The target is a Nudix hydrolase domain-containing protein from Candidatus Falkowbacteria.

Target sequence: MKENLTKVAFVYLQKDNKVLLLQEGGQLALGLWCVPGGHVDEGESFEQAAIRETVEESGYQVSLEKIIYQSLISNTEYKGGPRDTKEVELVIFKGVIIGGELKIDDQALDLKWFTKEEATKLPLRWGLLKNLILNN

Starting minibinder sequence: MTALERFSAMSAEERRRKVRRFLGDEREARRTLEAAGVSEDYIEAYLALLRFLAAELGISPEEREEIAERALRKVLAQ

A model of the two together, with the target as the first chain:
């Protein structure tokens, strides 16, 4: 039964061999770096959520090229809030910037472009992000 | 009032001094957050952030303080 399943959609953005990361302001993810994204709202597709969350969190309008990560992960691995569901369906898209300009959301601590070398030295929200960054 | 309200009522200079003390004294930061009723998990996350900021060579002292202050507001808003 998927009624308790949390669905989340994120976007990996790359420009000039740099990756866009935001520093989370949320409780258990506080201070950790991640790609833009968030919860899929009721009635929303993963794609719609990924695009919406990315413009909200980064200022960039994006189109989606492909899924580059999709898995069920534990809420512990996801680093969601204390009351999130047991499992999280995590989808990460590779995106292309088609408009907008860099603008930090007031929920985040920071928003920056990093080289891959810089990014892999950061305290990343999820272990899977290091491989994602290195393989894209 | 709440710890967040008291912190927000400080002048910008007072807030920066408080954050600067926390960056230099992890035990003081912990005691202050405990007194404010912040959960242990959130305290640990904030202290880890302070350690990261202290070690990060790619940010200015001013940027370090700004990030630590922004995070403190979120921690106190629990």

All structures and binding outcomes here are computed predictions, not measurements.

Problem 1. Phe52, in the binder's helix 4, rests against the target's Leu122 and Pro123. What does Phe52Ile do?

Solution. The variant ranks far lower, so the starting design remains the parent sequence, the one on which the next change is made. No reliable complex is predicted. A short, branched side chain probably cannot cover this nonpolar patch as a flat ring does.

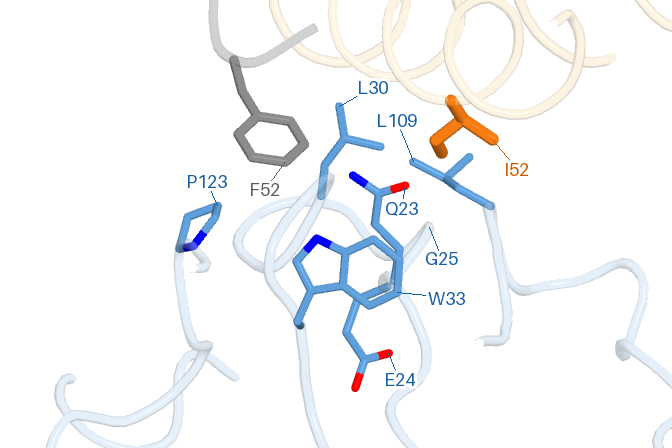
Phe52Ile overlaid on the parent's pose near target Trp33 and Pro123, with the old side chain gray, the new one orange and target residues blue. Here and below, any dashes link polar atoms that lie close in one sampled model; the text follows the consensus of the predictions, so the two can differ.

Problem 2. How does Phe52Leu fare in the same spot, beside target Leu122 and Pro123?

Solution. Computed binding goes down sharply, and Phe52 stays. Again the binder cannot be placed with confidence. Both aliphatic replacements lose, which suggests that the ring's size or shape matters beyond its hydrophobicity.

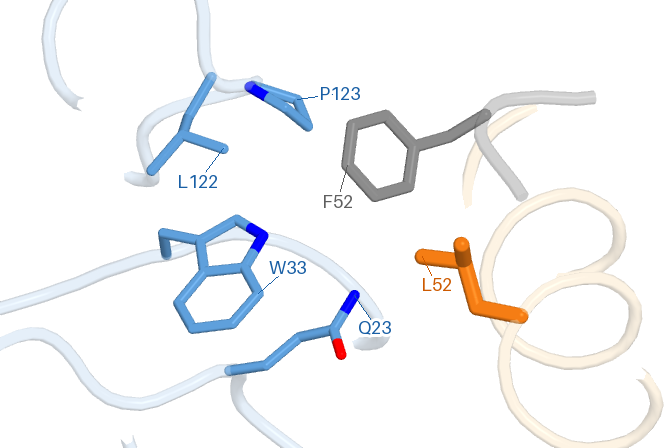
Phe52Leu overlaid on the parent's pose, with target Gln23, Trp33, Leu122 and Pro123.

Problem 3. Binder Glu63, in helix 5, forms a salt bridge with target Lys112 and lies near target Asp110. What follows from reversing its charge with Glu63Lys?

Solution. The design ranks higher and becomes the parent sequence. Lys63 forms a salt bridge with Asp110. Turning repulsion into attraction at that aspartate apparently outweighs giving up the pairing with Lys112.

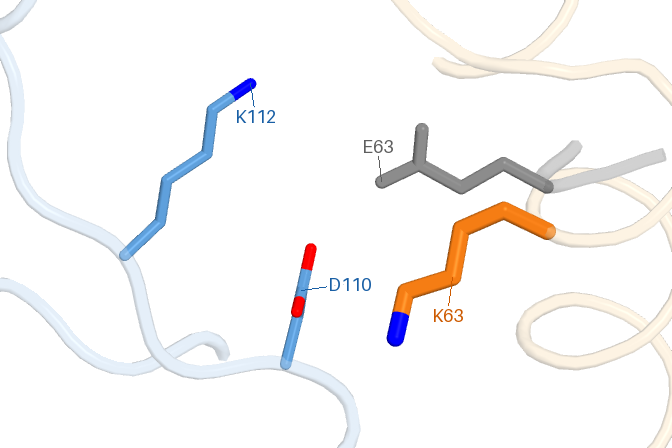
Glu63Lys beside target Asp110 and Lys112.

Problem 4. Leu57 lies in a binder loop and has no consistent contact with the target. Does Leu57Glu matter?

Solution. It is expected to reduce affinity greatly and is discarded. The prediction yields no dependable complex, so contacts cannot explain the loss. The leucine may support the binder's own fold in a way that a charged residue cannot.

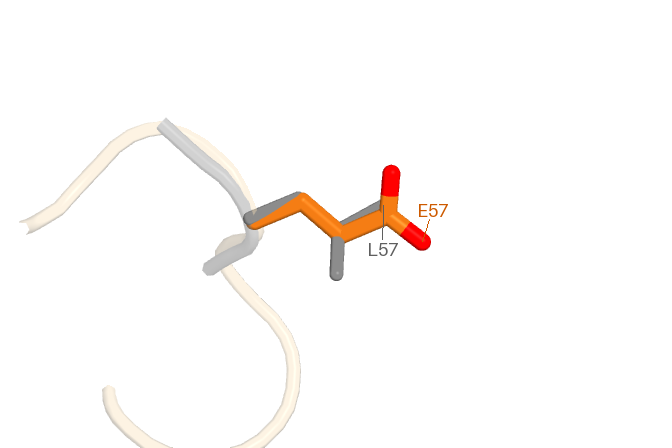
Leu57Glu overlaid on the parent's pose, with no target residue near enough to draw.

Problem 5. Binder Tyr42, in helix 4, touches target Gln27, while Lys74, in helix 5, lies along target Gly25, Gln107 and Leu109. What happens with Tyr42Phe and Lys74Leu together?

Solution. Computed binding goes down, and neither change is kept. Phe42 touches target Gln27 and Leu30, but Leu74 retains only Gly25. Binder Arg70 also loses its packing and backbone hydrogen bond with Leu109. A looser hold around Leu109 may be responsible, though the two changes cannot be judged separately.

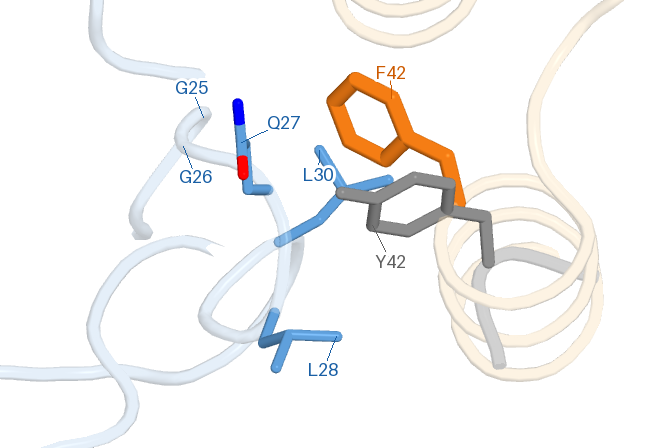
Tyr42Phe beside the target loop that includes Gln27, Leu28 and Leu30.

Problem 6. Ile59, in a binder loop, makes no lasting contact with the target. What is the effect of Ile59Glu?

Solution. Computed binding goes up substantially, and Glu59 joins Lys63 in the parent sequence. The new carboxylate forms a salt bridge with target Lys112. The likely benefit is that target Asp110 and Lys112, neighbors on one strand, each face an opposite charge from these positions.

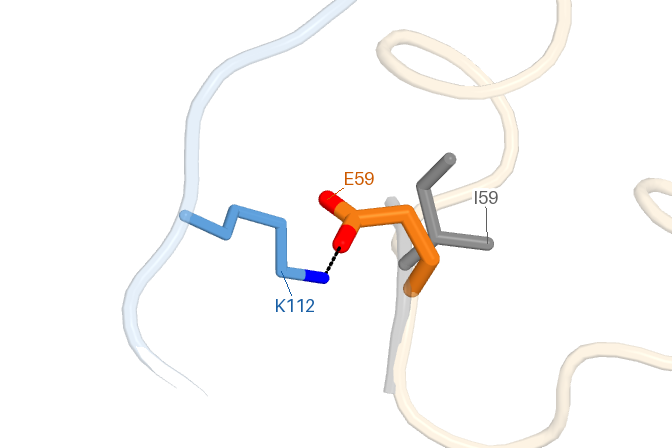
Ile59Glu beside target Lys112.

Problem 7. Ile67, in the binder's helix 5, sits against target Leu109 and Asp110. How does the switch to its isomer, Ile67Leu, compare?

Solution. It ranks far lower, so Ile67 stays. Leu67 still meets Leu109 but loses Asp110, and a new contact between binder Asp41 and target Leu28 does not compensate. Since the isomers are similar in size, the position of the branch probably determines the fit against this strand.

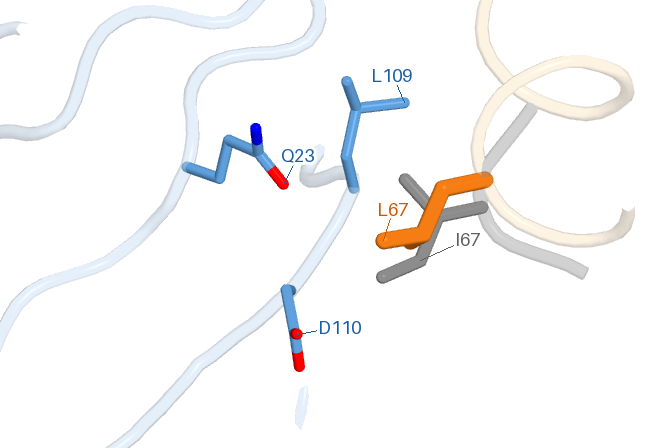
Ile67Leu with target Gln23, Leu109 and Asp110.

Problem 8. Binder Ala45, in helix 4, touches target Leu30. Binder Lys74 lies against target Gly25, Gln107 and Leu109 and hydrogen-bonds to the backbone of Asp106 and Gln107. What do Ala45Gln and Lys74Asp do?

Solution. The pair is expected to reduce affinity severely and is dropped. No convincing binding arrangement emerges. Aspartate lacks lysine's reach and cannot donate hydrogen bonds to backbone carbonyls, which is a plausible cause, but Gln45 could also contribute.

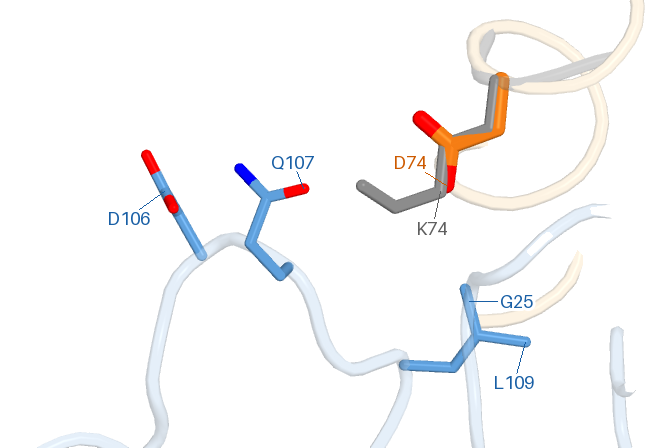
Lys74Asp overlaid on the parent's pose, with target Gly25, Asp106, Gln107 and Leu109.

Problem 9. Val75, in the binder's helix 5, only grazes target Leu30. What comes of Val75Ala?

Solution. The design ranks lower, and valine is retained. Ala75 has no persistent target contact. Even a marginal nonpolar contact may be useful here, or valine may help position neighboring binder side chains.

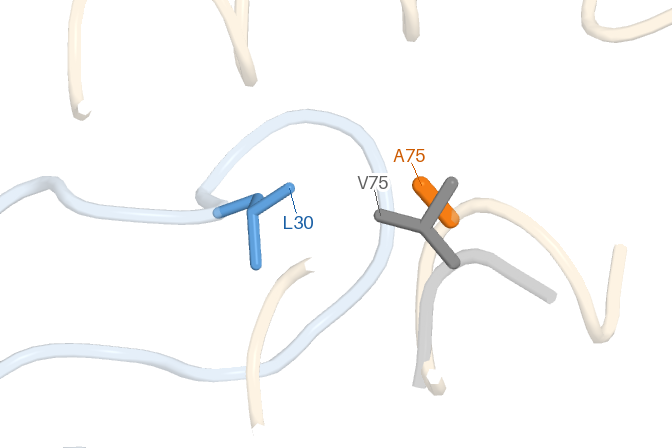
Val75Ala near target Leu30.

Problem 10. Binder Tyr42 now touches target Gln27 and Leu30, and binder Ile67 meets target Leu109 and Asp110. How does Tyr42His with Ile67Ser fare?

Solution. Computed binding goes down steeply, leaving the parent sequence unchanged. The modelled complex is too uncertain to assign contacts. Small, polar serine probably gives up the packing at position 67, already sensitive in step 7, although histidine's share of the loss is unknown.

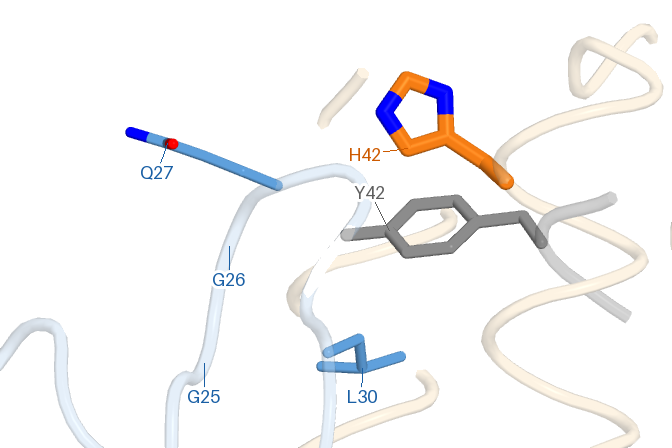
Tyr42His with target Gly25, Gly26, Gln27 and Leu30.

Problem 11. The binder's loop residue Glu59 pairs with target Lys112. What does a large aromatic side chain, Glu59Trp, do there?

Solution. This variant ranks lower, so Glu59 stays. Trp59 leans on target Trp33, and binder Asp41 picks up target Leu28, but the salt bridge from position 59 is gone. The charge pairing seems to be worth more than the added packing.

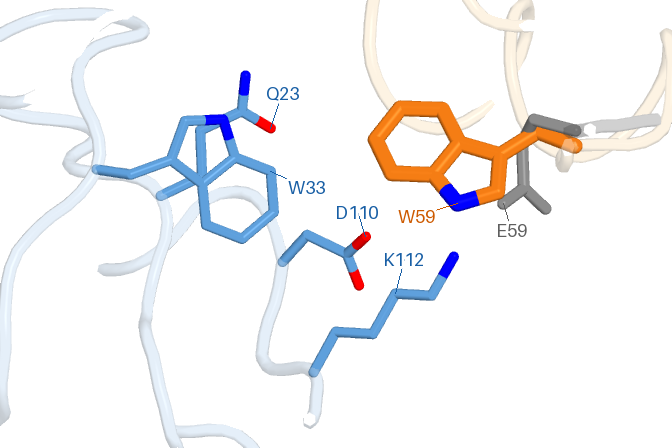
Glu59Trp with target Gln23, Trp33, Asp110 and Lys112.

Problem 12. In the binder's helix 4, Tyr42 contacts target Gln27 and Leu30, and Ala45 also contacts Leu30. What results from Tyr42His plus Ala45Tyr?

Solution. The combination ranks far lower and is set aside. His42 touches and hydrogen-bonds to Gln27, and Tyr45 meets Gln27 and Leu30. However, both position 42 and binder Tyr46 lose contact with Leu30. The new ring may crowd Tyr46 away, but this step isolates neither change.

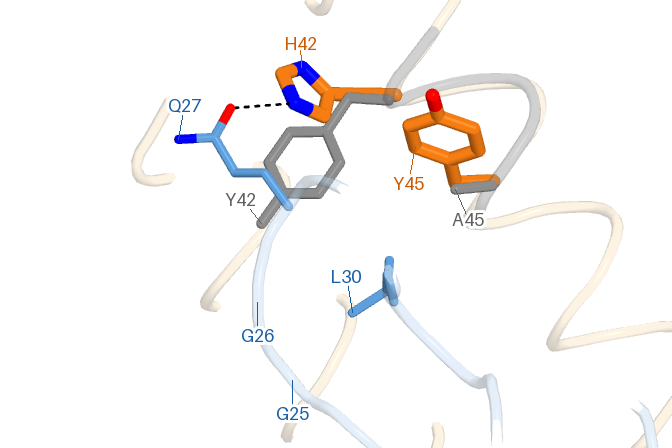
Tyr42His and Ala45Tyr beside target Gly25, Gly26, Gln27 and Leu30.

Problem 13. With binder Tyr42 still against target Gln27 and Leu30, and Ala45 against that same leucine, what do Tyr42Leu and Ala45Arg do?

Solution. Together they are expected to enhance affinity, and both enter the parent sequence. Leu42 keeps the Gln27 contact. Arg45 lies across target Leu28 and Leu30 and hydrogen-bonds to the backbone of Gln27 and Leu28, while the backbone of binder Lys74 gains a hydrogen bond to Gln27. Arginine's long stem and charged tip may suit a loop offering both leucines and exposed backbone, though the gain belongs to the pair.

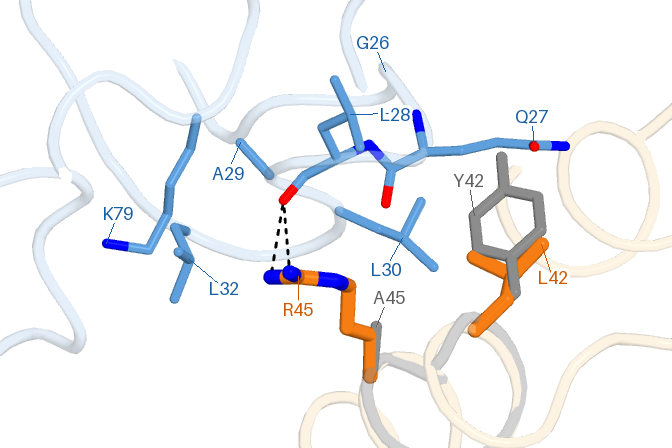
Ala45Arg and Tyr42Leu among target residues including Gln27, Leu28 and Leu30.

Problem 14. Binder Tyr46, in helix 4, rests on target Leu30, and binder Val75 lightly brushes target Gln27 and Leu30. What is the effect of Tyr46Phe with Val75Tyr?

Solution. Computed binding goes down by a wide margin, and both changes are rejected. The prediction gives no trustworthy placement of the binder. Tyrosine may be too bulky at position 75, or the hydroxyl of Tyr46 may matter; this step cannot tell which.

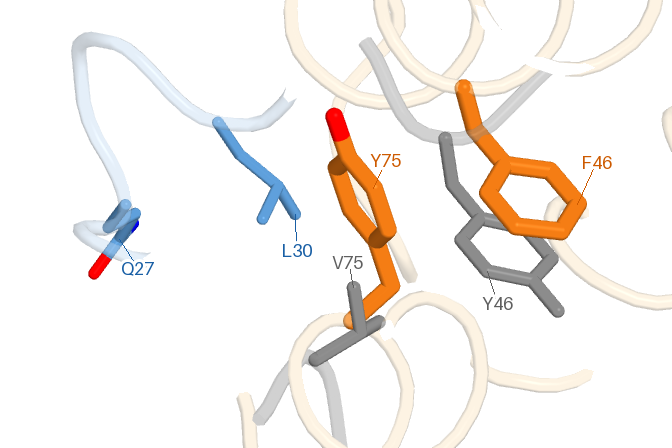
Val75Tyr and Tyr46Phe near target Gln27 and Leu30.

Problem 15. Binder Arg45 covers target Leu28 and Leu30 and hydrogen-bonds to the backbone of Gln27 and Leu28. How does Arg45Tyr compare?

Solution. It is expected to reduce affinity, so arginine stays. Tyr45 touches only Leu30. Because this change is made alone, it shows that position 45 matters in its own right, perhaps because a rigid, neutral ring suits this loop less well than a flexible, positive chain.

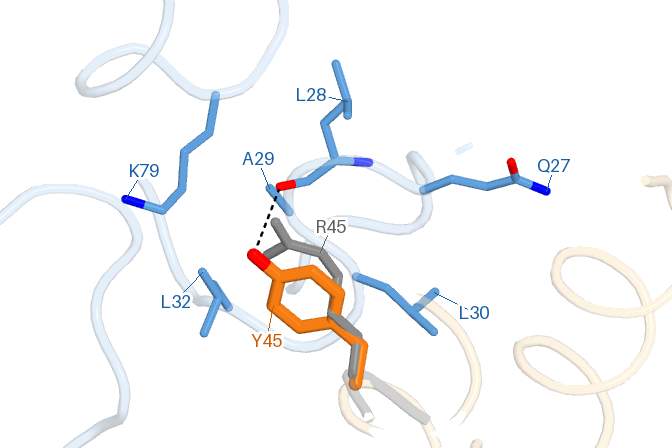
Arg45Tyr near target Gln27, Leu28, Leu30 and Leu32.

Problem 16. Starting again from binder Arg45, with its packing on target Leu28 and Leu30 and its hydrogen bonds to the loop's backbone, what does Arg45Lys do?

Solution. Computed binding is essentially unchanged, and the parent sequence keeps Arg45. Lys45 touches only Leu30, just as tyrosine did, so the contacts do not explain why it fares better than tyrosine. Arginine's hydrogen bonds appear dispensable, and positive charge or flexibility may be what counts.

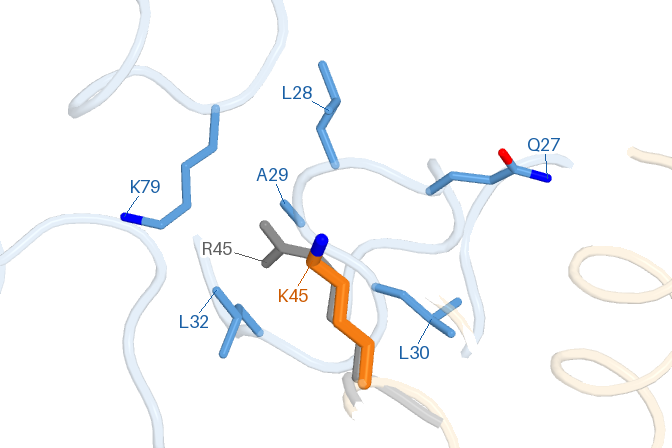
Arg45Lys near target Gln27, Leu28, Leu30 and Leu32.

Problem 17. Binder Leu49, in helix 4, just reaches target Gln23, Gly31 and Leu109. Binder Lys74 lies along target Gly25, Gln107 and Leu109, hydrogen-bonds to the backbone of Asp106, and bonds through its own backbone to Gln27. What follows from Leu49Phe and Lys74Gln?

Solution. The design ranks far lower and is not adopted. Phe49 makes fuller contact with Gln23, Gly31 and Leu109, but Gln74 keeps only its packing on Gly25 and Gln107. Binder Arg70 gains contact with target Ile104 and a hydrogen bond to the Asp105 backbone. Meanwhile, binder Phe52 loses target Trp33 and Leu122, and binder Glu56 loses its salt bridge with target Lys112. Such scattered differences suggest that the binder shifts on the target, which either change could cause.

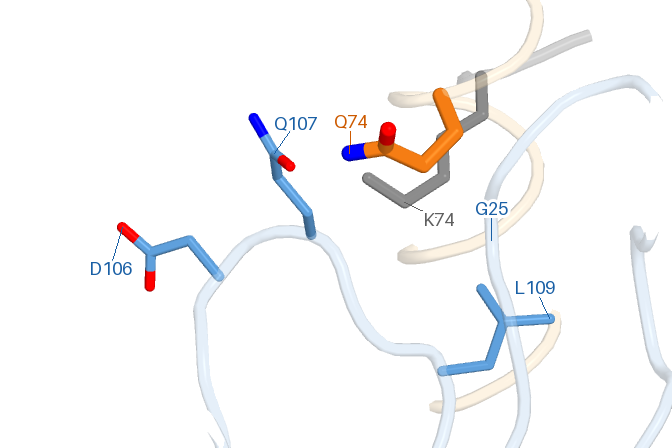
Lys74Gln with target Gly25, Asp106, Gln107 and Leu109.

The best design overall comes from step 13 and carries Tyr42Leu, Ala45Arg, Ile59Glu and Glu63Lys. It ranks far higher than the starting design, and its interface is predicted with confidence.

Final sequence: MTALERFSAMSAEERRRKVRRFLGDEREARRTLEAAGVSEDLIERYLALLRFLAAELGESPEKREEIAERALRKVLAQ

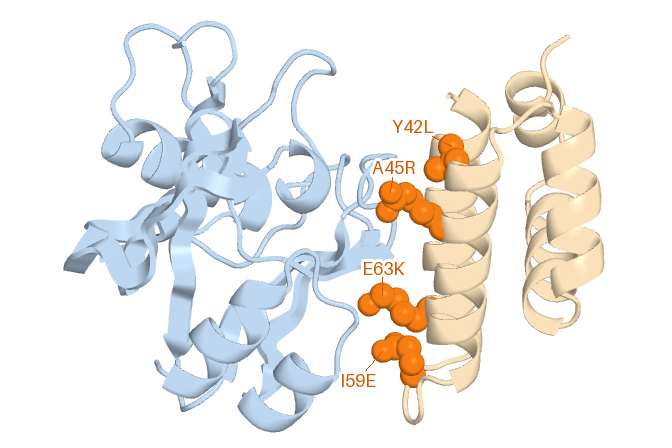
The final complex, with the target pale blue, the binder pale orange and the side chains that differ from the start as orange spheres.

The predictions favor a binder that complements the charges of target Asp110 and Lys112. That means lysine at binder position 63 for the aspartate, and glutamate at 59, alongside Glu56, for the lysine. They also favor specific nonpolar shapes: phenylalanine at 52 against target Trp33, Leu122 and Pro123, and isoleucine at 67 against target Leu109 and Asp110. Binder Arg70 and Ala71 add packing on Leu109, with Arg70 also bonding to the backbone of target Ala108.

At the target loop from Gln27 to Leu30, the favored binder has a long, positive side chain at 45, either arginine or lysine, accompanied by Leu42, Tyr46 and Val75. Binder Lys74 links this region to the target loop containing Asp106 and Gln107. It seems worth keeping, since every variant replacing it ranks lower, although each also carries a second change.

The predictions argue against leucine or isoleucine at binder position 52, leucine at 67, an acid at 63, tyrosine at 45 and trading Glu59 for tryptophan. They also disfavor making Leu57 acidic or trimming Val75, even though these binder residues have little or no contact with the target.